A glutamate projecting from a helix, with leucines close by, was the landmark of this site on the target, a BrnT family toxin from Alphaproteobacteria. The binder was a nanobody, numbered here sequentially along its chain, as is the target. Nothing was measured at the bench; all structures and outcomes were computed predictions.

Target sequence: MIFEWDANKAQINLEKHGVSFELATLIFEDIDRITVKDTRHDYGEERNIILGQVVGRVLVVVTTERDTTQTIRIISARKANKREGRRYDDR

Starting nanobody: QVQLQESGGGLVQPGGSLRLSCAASGDIFRFPLMGWYRQSPGKQRELVATISSRGLIVHVYSVKGRFTISRENAKNAWYLQMNSLKPEDTGVYYCHAIDMAVRSSWGQGTQVTVSS

Co-folded model of the target and the binder:
């Protein structure tokens, strides 16, 4: 599994949300993660919204997948809000 | 409370190889994420590679295919194999770990110099 991201966006995300993209990659180790595909293609890319647990915390991670290398691009990462946390717990 | 110590840095010619080691004073099985960062002169510290407790590996694009991160639980250690070294790889390399409370531990740093 290969990950990529824009370094400037990763820094902005860390400052804004307190979540590093390297930490966010651990969401893919949660076998109970919830993935919602967003097929509305603003850019011709399919976006995945992932709700999962990382080191005891529920995060929301937005990704896309590159066609040619099965590379996962991280777009954003943040802590889940109360409603999202309940959705994960009720899974 | 967990201490990290790097070793294996040094001076090497372009195209050469080095293997960095990070030894932990405690059980590394308890670290969700372990990694290597580097700081080049005049630049900010940057991620090089990570490995999770379950073996998930991340490499930044600039080192993909040249550097390999690995871990050895029996020795409480993780490693960075650096091949095809370039002058741009010169810097201080730091090992890093995140515990179960998402707290960082850093090594003291080891110098890597790639020069002819």
């Amino acid at each position: 599994m290969i990950f990529e991201w824009d370094a400037n966006k990763a820094q902005i995300n860390l400052e804004k949300h307190g979540v590093s993209f390297e930490l966010a990659t651990l969401i893919f180790e949660d076998i109970d993660r919830i993935t919602v595909k967003d097929t509305r293609h603003d850019y011709g890319e399919e976006r995945n919204i992932i709700l999962g647990q990382v080191v005891g915390r529920v995060l929301v991670v937005v990704t896309t997948e590159r066609d040619t290398t099965q590379t996962i691009r991280i777009i954003s990462a943040r802590k889940a809000n109360k409603r999202e946390g309940r959705r994960y717990d009720d899974r | 409370q967990v201490q990290l110590q790097e070793s294996g840095g040094g001076l090497v010619q372009p195209g050469g190889s080095l293997r960095l080691s990070c030894a932990a004073s405690g059980d590394i099985f308890r670290f969700p994420l372990m990694g290597w960062y580097r700081q080049s002169p005049g630049k900010q510290r940057e991620l090089v590679a990570t490995i999770s407790s379950r073996g998930l590996i991340v490499h930044v694009y600039s080192v993909k295919g040249r550097f390999t991160i690995s871990r050895e639980n029996a020795k409480n250690a993780w490693y960075l194999q650096m091949n095809s070294l370039k002058p741009e790889d010169t810097g201080v390399y730091y090992c890093h770990a995140i515990d179960m409370a998402v707290r960082s531990s850093w090594g003291q740093g080891t110098q890597v110099t790639v020069s002819s």

That glutamate, target Glu22, began hydrogen-bonded to the binder's framework Tyr37 and flanked by its Leu33 and Leu47. CDR2 lay across target Phe3, Trp5, Thr25, Leu26 and Glu29, while CDR1 and CDR3 both reached target Val55. Each trial altered the working design, meaning the best one so far, and was judged against it.

The first trial, p.Arg54Tyr + p.Leu56Tyr in CDR2, was predicted to leave the nanobody far less able to bind. Binder Arg54 had hydrogen-bonded to the backbone of target Glu29, and binder Leu56 had rested against target Phe3, Thr25, Leu26 and Glu29. The variant could not be placed reliably on the target. Two rigid rings may have been too bulky here, though neither was tested alone.

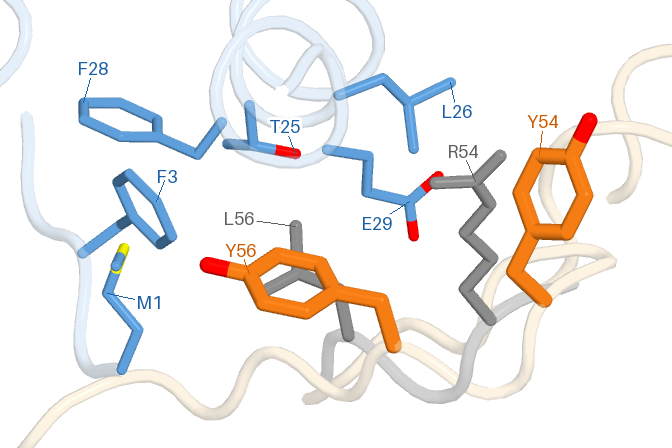
The p.Leu56Tyr + p.Arg54Tyr substitutions near target Phe3, Thr25, Leu26 and Glu29, with old side chains gray, new ones orange and target residues blue. Dashes in these pictures mark polar contacts in a single prediction; the text follows the consensus of the predictions, so the two can differ.

Against the working design, p.Val102Tyr in CDR3 was modelled as better, and it was carried forward. Valine had touched target Val55 and Arg57; tyrosine reached target Val19, Leu23 and Arg57 and hydrogen-bonded to the backbone of target Val54. A ring with a polar tip probably suited this mixture of greasy side chains and available backbone. Binder Ile57 and His59 also gained backbone pairing with the target's first strand, at Met1 and Phe3.

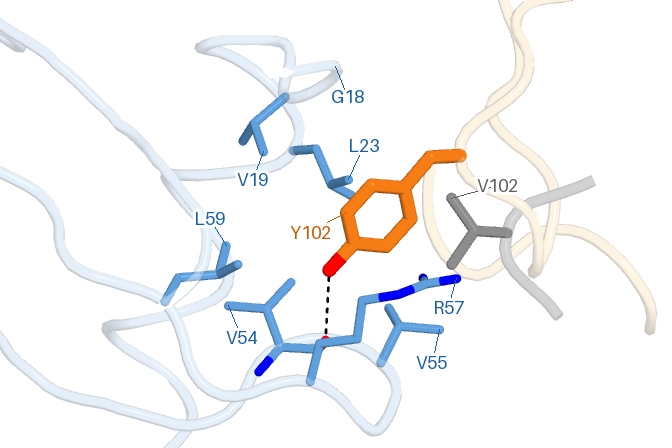
The p.Val102Tyr substitution among target Val19, Leu23, Val54, Val55 and Arg57.

With p.Thr50Leu in CDR2, the complex was expected to form less readily. Threonine had only grazed target Glu22. Leucine pressed against it, but binder Ile98 lost its own contact there, so extra hydrocarbon beside the carboxylate apparently bought nothing.

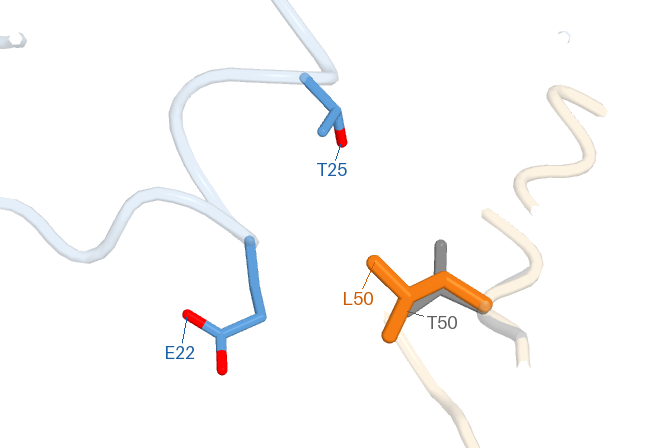
The p.Thr50Leu substitution beside target Glu22 and Thr25.

The p.Pro32Val + p.Leu56Met variant was predicted to bind better and became the working design. In CDR1, valine met target Val55 just as proline had. In CDR2, leucine had by then been touching target Met1, Leu26 and Glu29, whereas methionine lay along Thr25, Leu26, Phe28 and Glu29. Its flexible chain may have followed the helix more closely, but the credit could not be divided between the substitutions.

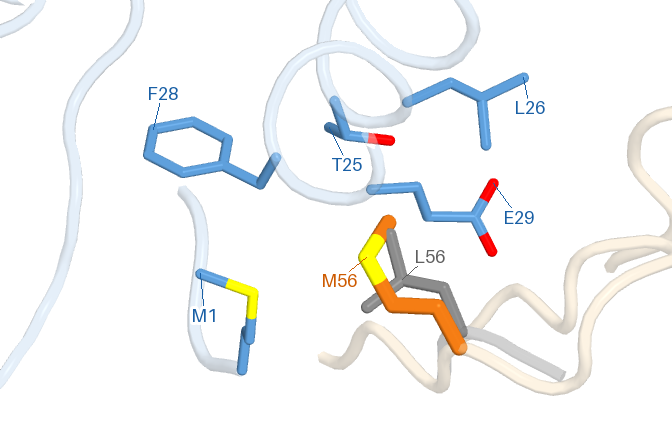
The p.Leu56Met substitution near target Met1, Thr25, Leu26, Phe28 and Glu29.

Next, p.Arg54Lys + p.Met56Gln was computed to be worse than the working design. Lysine stayed against target Glu29, like arginine. Glutamine touched target Met1 and Glu29 and hydrogen-bonded to the backbone of Thr25, but gave up methionine's contacts with Leu26 and Phe28. Losing that nonpolar cover was a plausible cost, although the lysine may have contributed.

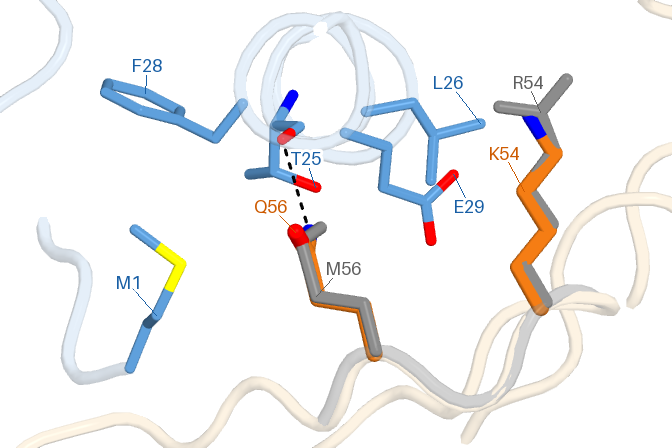
The p.Met56Gln + p.Arg54Lys substitutions near target Met1, Thr25, Leu26, Phe28 and Glu29.

With p.Val58Ser in CDR2, the modelled complex formed about as readily, and the working design stayed as it was. Serine touched target Phe3 as valine had, though binder Met100 lost contact with target Val55. A small side chain seemed sufficient here, even a polar one.

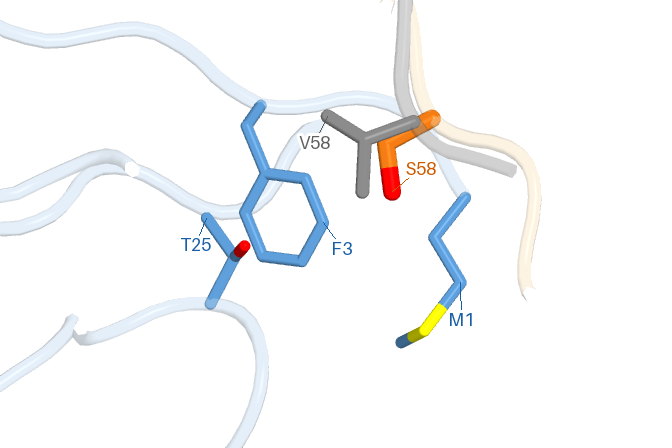
The p.Val58Ser substitution near target Met1, Phe3 and Thr25.

The p.Gly55Ser + p.Tyr102Ser variant was expected to be less able to bind. Binder Gly55 in CDR2 had brushed target Glu29, and its replacement made no lasting contact. Binder Ser102 scarcely reached target Leu23, Val55 and Arg57, and tyrosine's hydrogen bond to the target Val54 backbone was gone. Removing the ring was the likelier cause, though this trial did not isolate it.

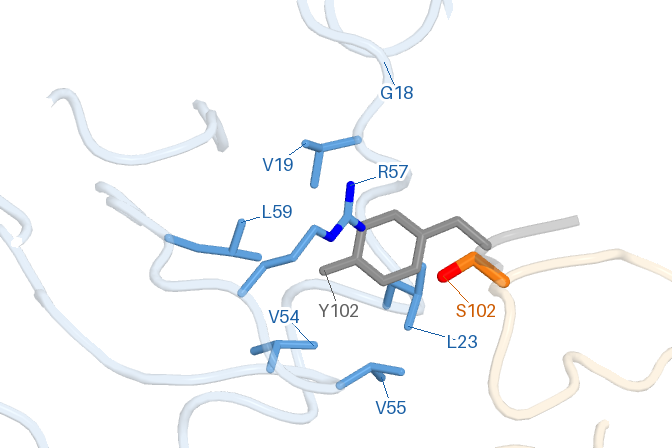
The p.Tyr102Ser substitution near target Leu23, Val54, Val55 and Arg57.

Relative to the working design, p.Leu33Trp in CDR1 came out far worse in the prediction. Leucine had sat against target Glu22; with tryptophan, no dependable binding arrangement emerged. The indole was probably too large for the space against the helix.

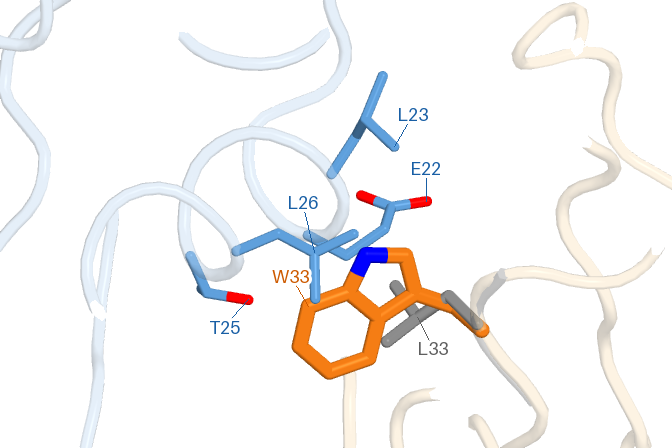
The p.Leu33Trp variant laid onto the earlier design's pose, beside target Glu22, Leu23, Thr25 and Leu26.

With p.Val58Tyr + p.Met100Phe, the complex was predicted to form far less readily. Binder Tyr58 added target Met1 to valine's contact with Phe3, and Phe100 in CDR3 touched target Val55 as methionine had. However, binder Met56 came away from target Thr25 and Leu26, and binder Ile57 lost its backbone pairing with target Met1. The tyrosine may have wedged CDR2 away, but the phenylalanine could not be excluded.

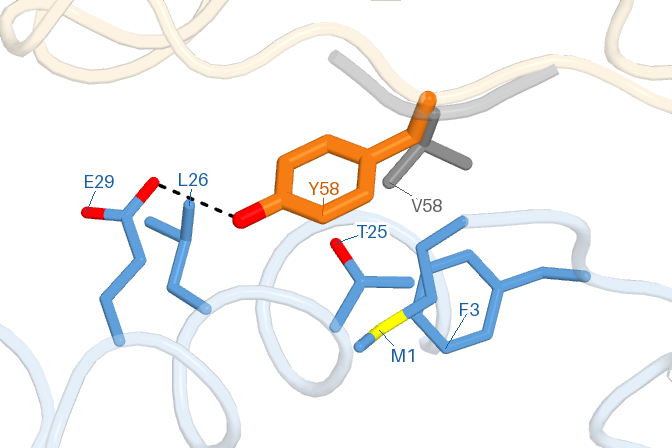
The p.Val58Tyr substitution near target Met1, Phe3, Thr25 and Leu26.

The p.Ser104Thr variant in CDR3 was modelled as better able to bind and was kept. Neither serine nor threonine made a persistent target contact, so local contacts did not explain the gain. Elsewhere, binder Tyr37 settled against target Glu22, binder His96 hydrogen-bonded to it, and binder Val58 reached target Thr25. The branched threonine may have acted indirectly by steadying the loop.

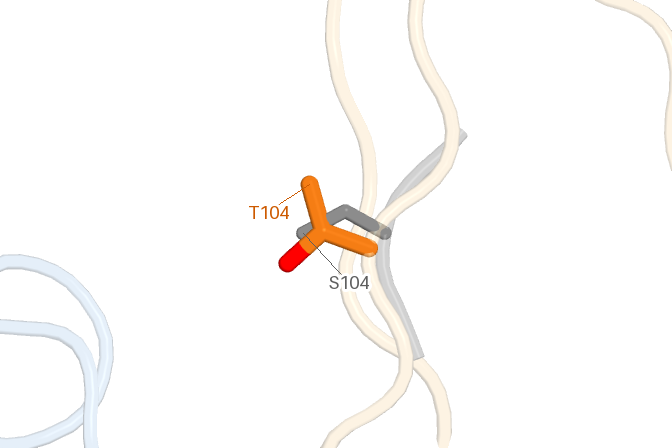
The p.Ser104Thr substitution, with no target residue close enough to be drawn.

Compared with this working design, p.Ile98Leu in CDR3 was predicted to be worse. Isoleucine had spanned target Glu22 and Leu23; leucine kept only Leu23, and binder Val58 slipped off target Thr25. Since the two side chains are isomers, shape evidently mattered as well as hydrophobicity.

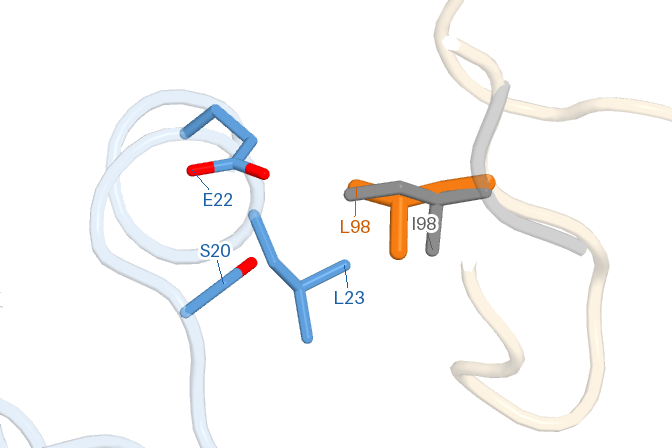
The p.Ile98Leu substitution near target Ser20, Glu22 and Leu23.

With p.Leu33Tyr, the computed complex formed far less readily. Leucine was now touching target Glu22 and Leu26, and tyrosine retained only Glu22. Binder His96 lost its hydrogen bond to that glutamate, and binder Gln44 and His59 parted from target Ala7 and Ile2, respectively. As with tryptophan, an aromatic ring seemed not to fit.

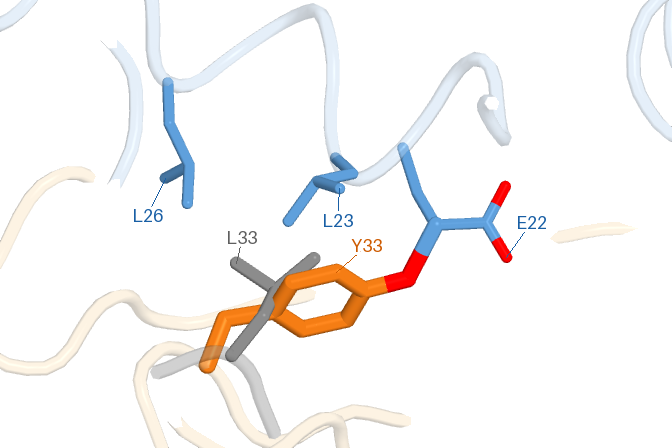
The p.Leu33Tyr substitution beside target Glu22, Leu23 and Leu26.

The p.Met56Asp variant was expected to be far less able to bind. Methionine had covered target Met1, Thr25, Leu26 and Glu29, whereas aspartate touched only Glu29, bringing negative charges together. Repulsion and lost nonpolar contact probably both counted, and a regained hydrogen bond from binder Arg54 to the Glu29 backbone did not compensate.

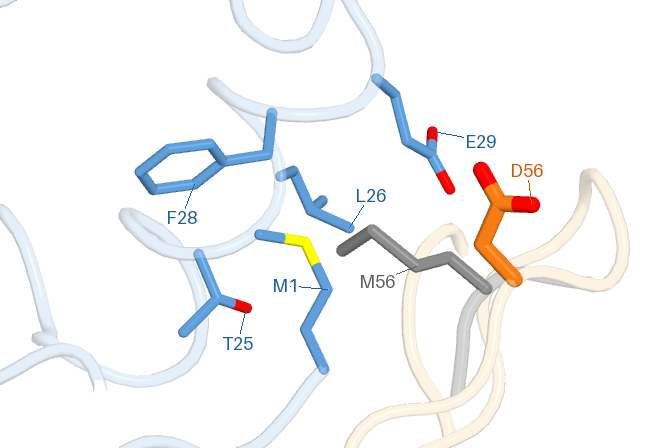
The p.Met56Asp substitution near target Met1, Thr25, Leu26 and Glu29.

Against the working design, p.Arg54Lys + p.Ile98Met was modelled as far worse. Lysine still touched target Glu29, and methionine still touched target Glu22 and Leu23, so their own contacts offered no explanation. The losses lay elsewhere: binder Leu33 no longer lay against target Leu26, nor binder Tyr37 against Glu22, nor binder Val58 against Thr25. Either substitution might have shifted the fit.

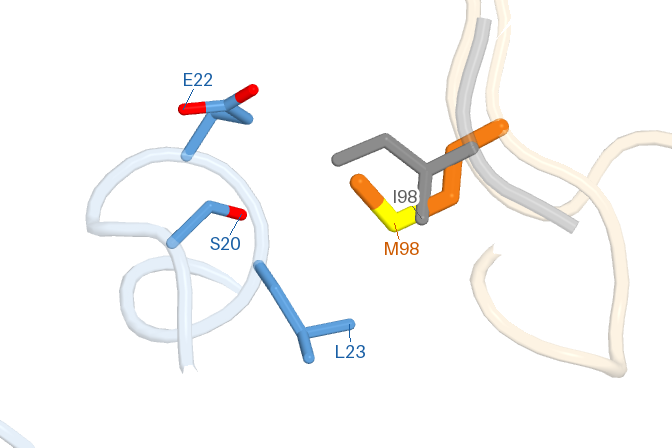
The p.Ile98Met substitution near target Ser20, Glu22 and Leu23.

With p.Tyr102Leu, the complex was predicted to form less readily. Leucine preserved the contacts with target Leu23, Val55 and Arg57 but could not hydrogen-bond to the backbone of target Val54, and binder His59 lost touch with target Ile2. Together with valine and serine, this suggested that tyrosine's reach and hydroxyl were both useful.

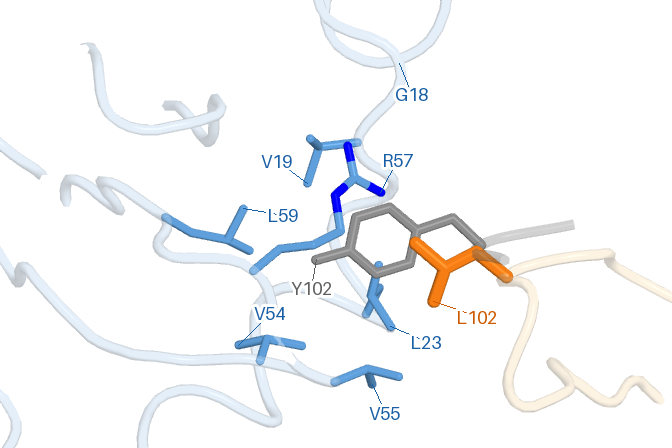
The p.Tyr102Leu substitution among target Leu23, Val54, Val55 and Arg57.

The p.Ser52Leu variant in CDR2 was computed to be far less able to bind. Serine had hydrogen-bonded to target Glu29; leucine instead lay against target Thr25, Leu26 and Glu29. Binder residues 53 to 55 picked up hydrogen bonds to Glu29, but binder Met56 lost Thr25 and Leu26, and binder Ile98 lost target Glu22. The leucine apparently took the methionine's place, so its new contacts came at a neighbor's expense.

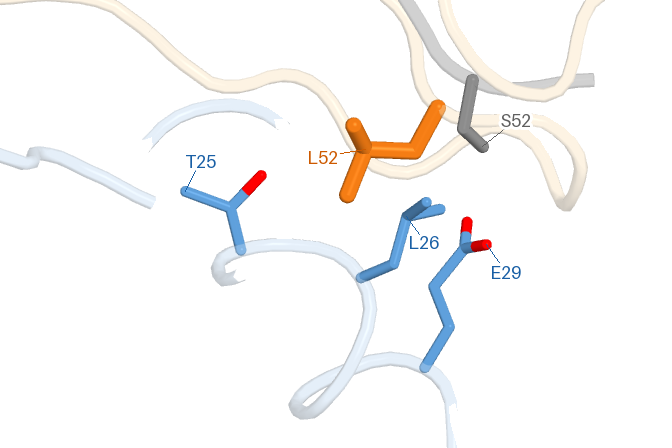
The p.Ser52Leu substitution beside target Thr25, Leu26 and Glu29.

Set beside the working design, p.Val32Met in CDR1 was predicted to be far worse. Methionine extended beyond valine's partner, target Val55, to target Leu23 and Leu26. Binder Tyr102 exchanged its packing against Val55 for a hydrogen bond to that residue's backbone, and binder Met56 and Val58 both lost target Thr25. The longer chain probably crowded a space that had accommodated proline and valine.

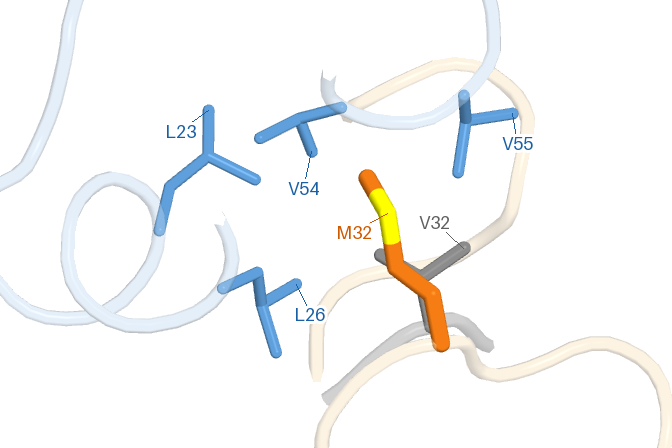
The p.Val32Met substitution near target Leu23, Leu26, Val54 and Val55.

With p.Ile98Tyr, the modelled complex formed less readily. Tyrosine kept isoleucine's contacts with target Glu22 and Leu23 and added hydrogen bonds to target Ser20 and Glu22. Yet binder His96 lost its bond to Glu22, and the contacts with target Ile2 and Ala7 made by binder His59 and Gln44 disappeared. Accommodating the ring may have cost more than its hydroxyl returned.

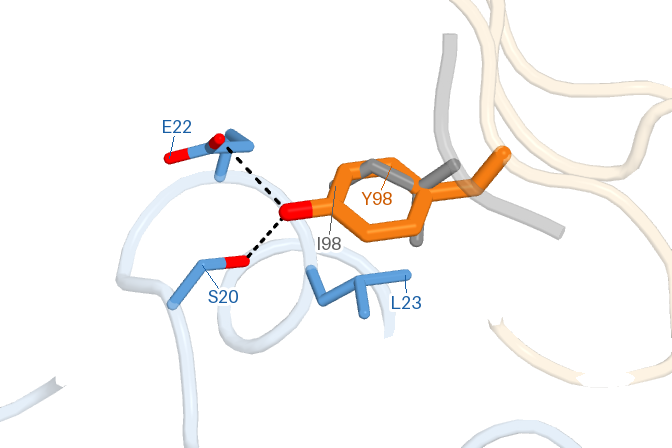
The p.Ile98Tyr substitution near target Ser20, Glu22 and Leu23.

The p.Ile98Pro variant was expected to be far less able to bind. Proline touched target Glu22 but, unlike isoleucine, missed Leu23. Binder Tyr102 also lost Leu23, binder Leu33 moved from target Leu26 to Leu23, and the binder His96 bond to Glu22 vanished. Proline's constrained backbone probably distorted CDR3.

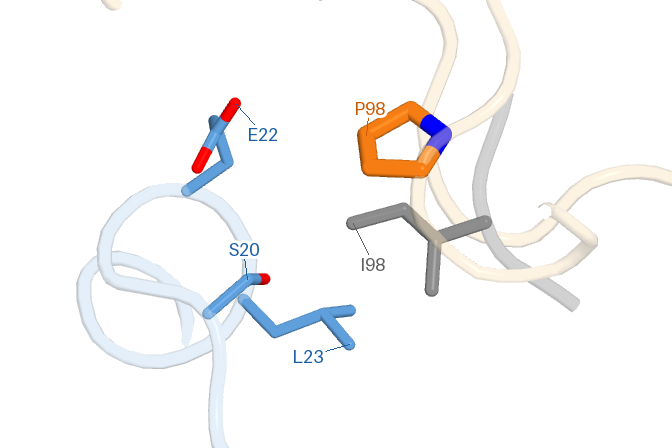
The p.Ile98Pro substitution near target Ser20, Glu22 and Leu23.

The best design overall carried p.Pro32Val + p.Leu56Met + p.Val102Tyr + p.Ser104Thr. It was predicted to bind far better than the starting nanobody, with a confidently modelled interface.

Final nanobody: QVQLQESGGGLVQPGGSLRLSCAASGDIFRFVLMGWYRQSPGKQRELVATISSRGMIVHVYSVKGRFTISRENAKNAWYLQMNSLKPEDTGVYYCHAIDMAYRTSWGQGTQVTVSS

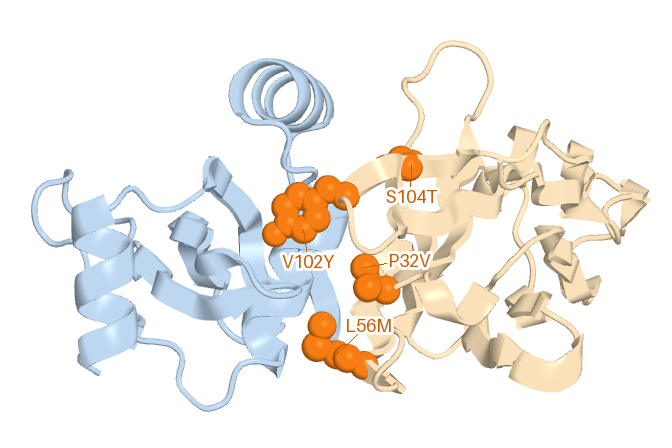
The whole final complex, with the target pale blue, the binder pale orange and side chains that differ from the start as orange spheres.

The predictions favored a binder that surrounded target Glu22, with hydrogen bonds from Tyr37 and His96 and aliphatic support from Leu33 and Ile98. No tested replacement matched either aliphatic residue. At binder position 102 they favored tyrosine, covering target Leu23, Val55 and Arg57 while bonding to the Val54 backbone, with a compact residue such as valine at binder position 32. Threonine was preferred at binder position 104, without direct contact.

In CDR2, the favored arrangement had a small hydrogen-bonding Ser52 facing target Glu29, Arg54 alongside, and a flexible nonpolar Met56 over target Thr25 and Leu26. Binder position 58 accepted valine or serine, while the backbone of binder Ile57 and His59 paired with the target's first strand. The predictions argued against aromatics at binder position 33, larger side chains at 32, 50 and 52, an acid at 56 and proline at 98. Added contacts repeatedly failed to help when existing ones were lost along the way.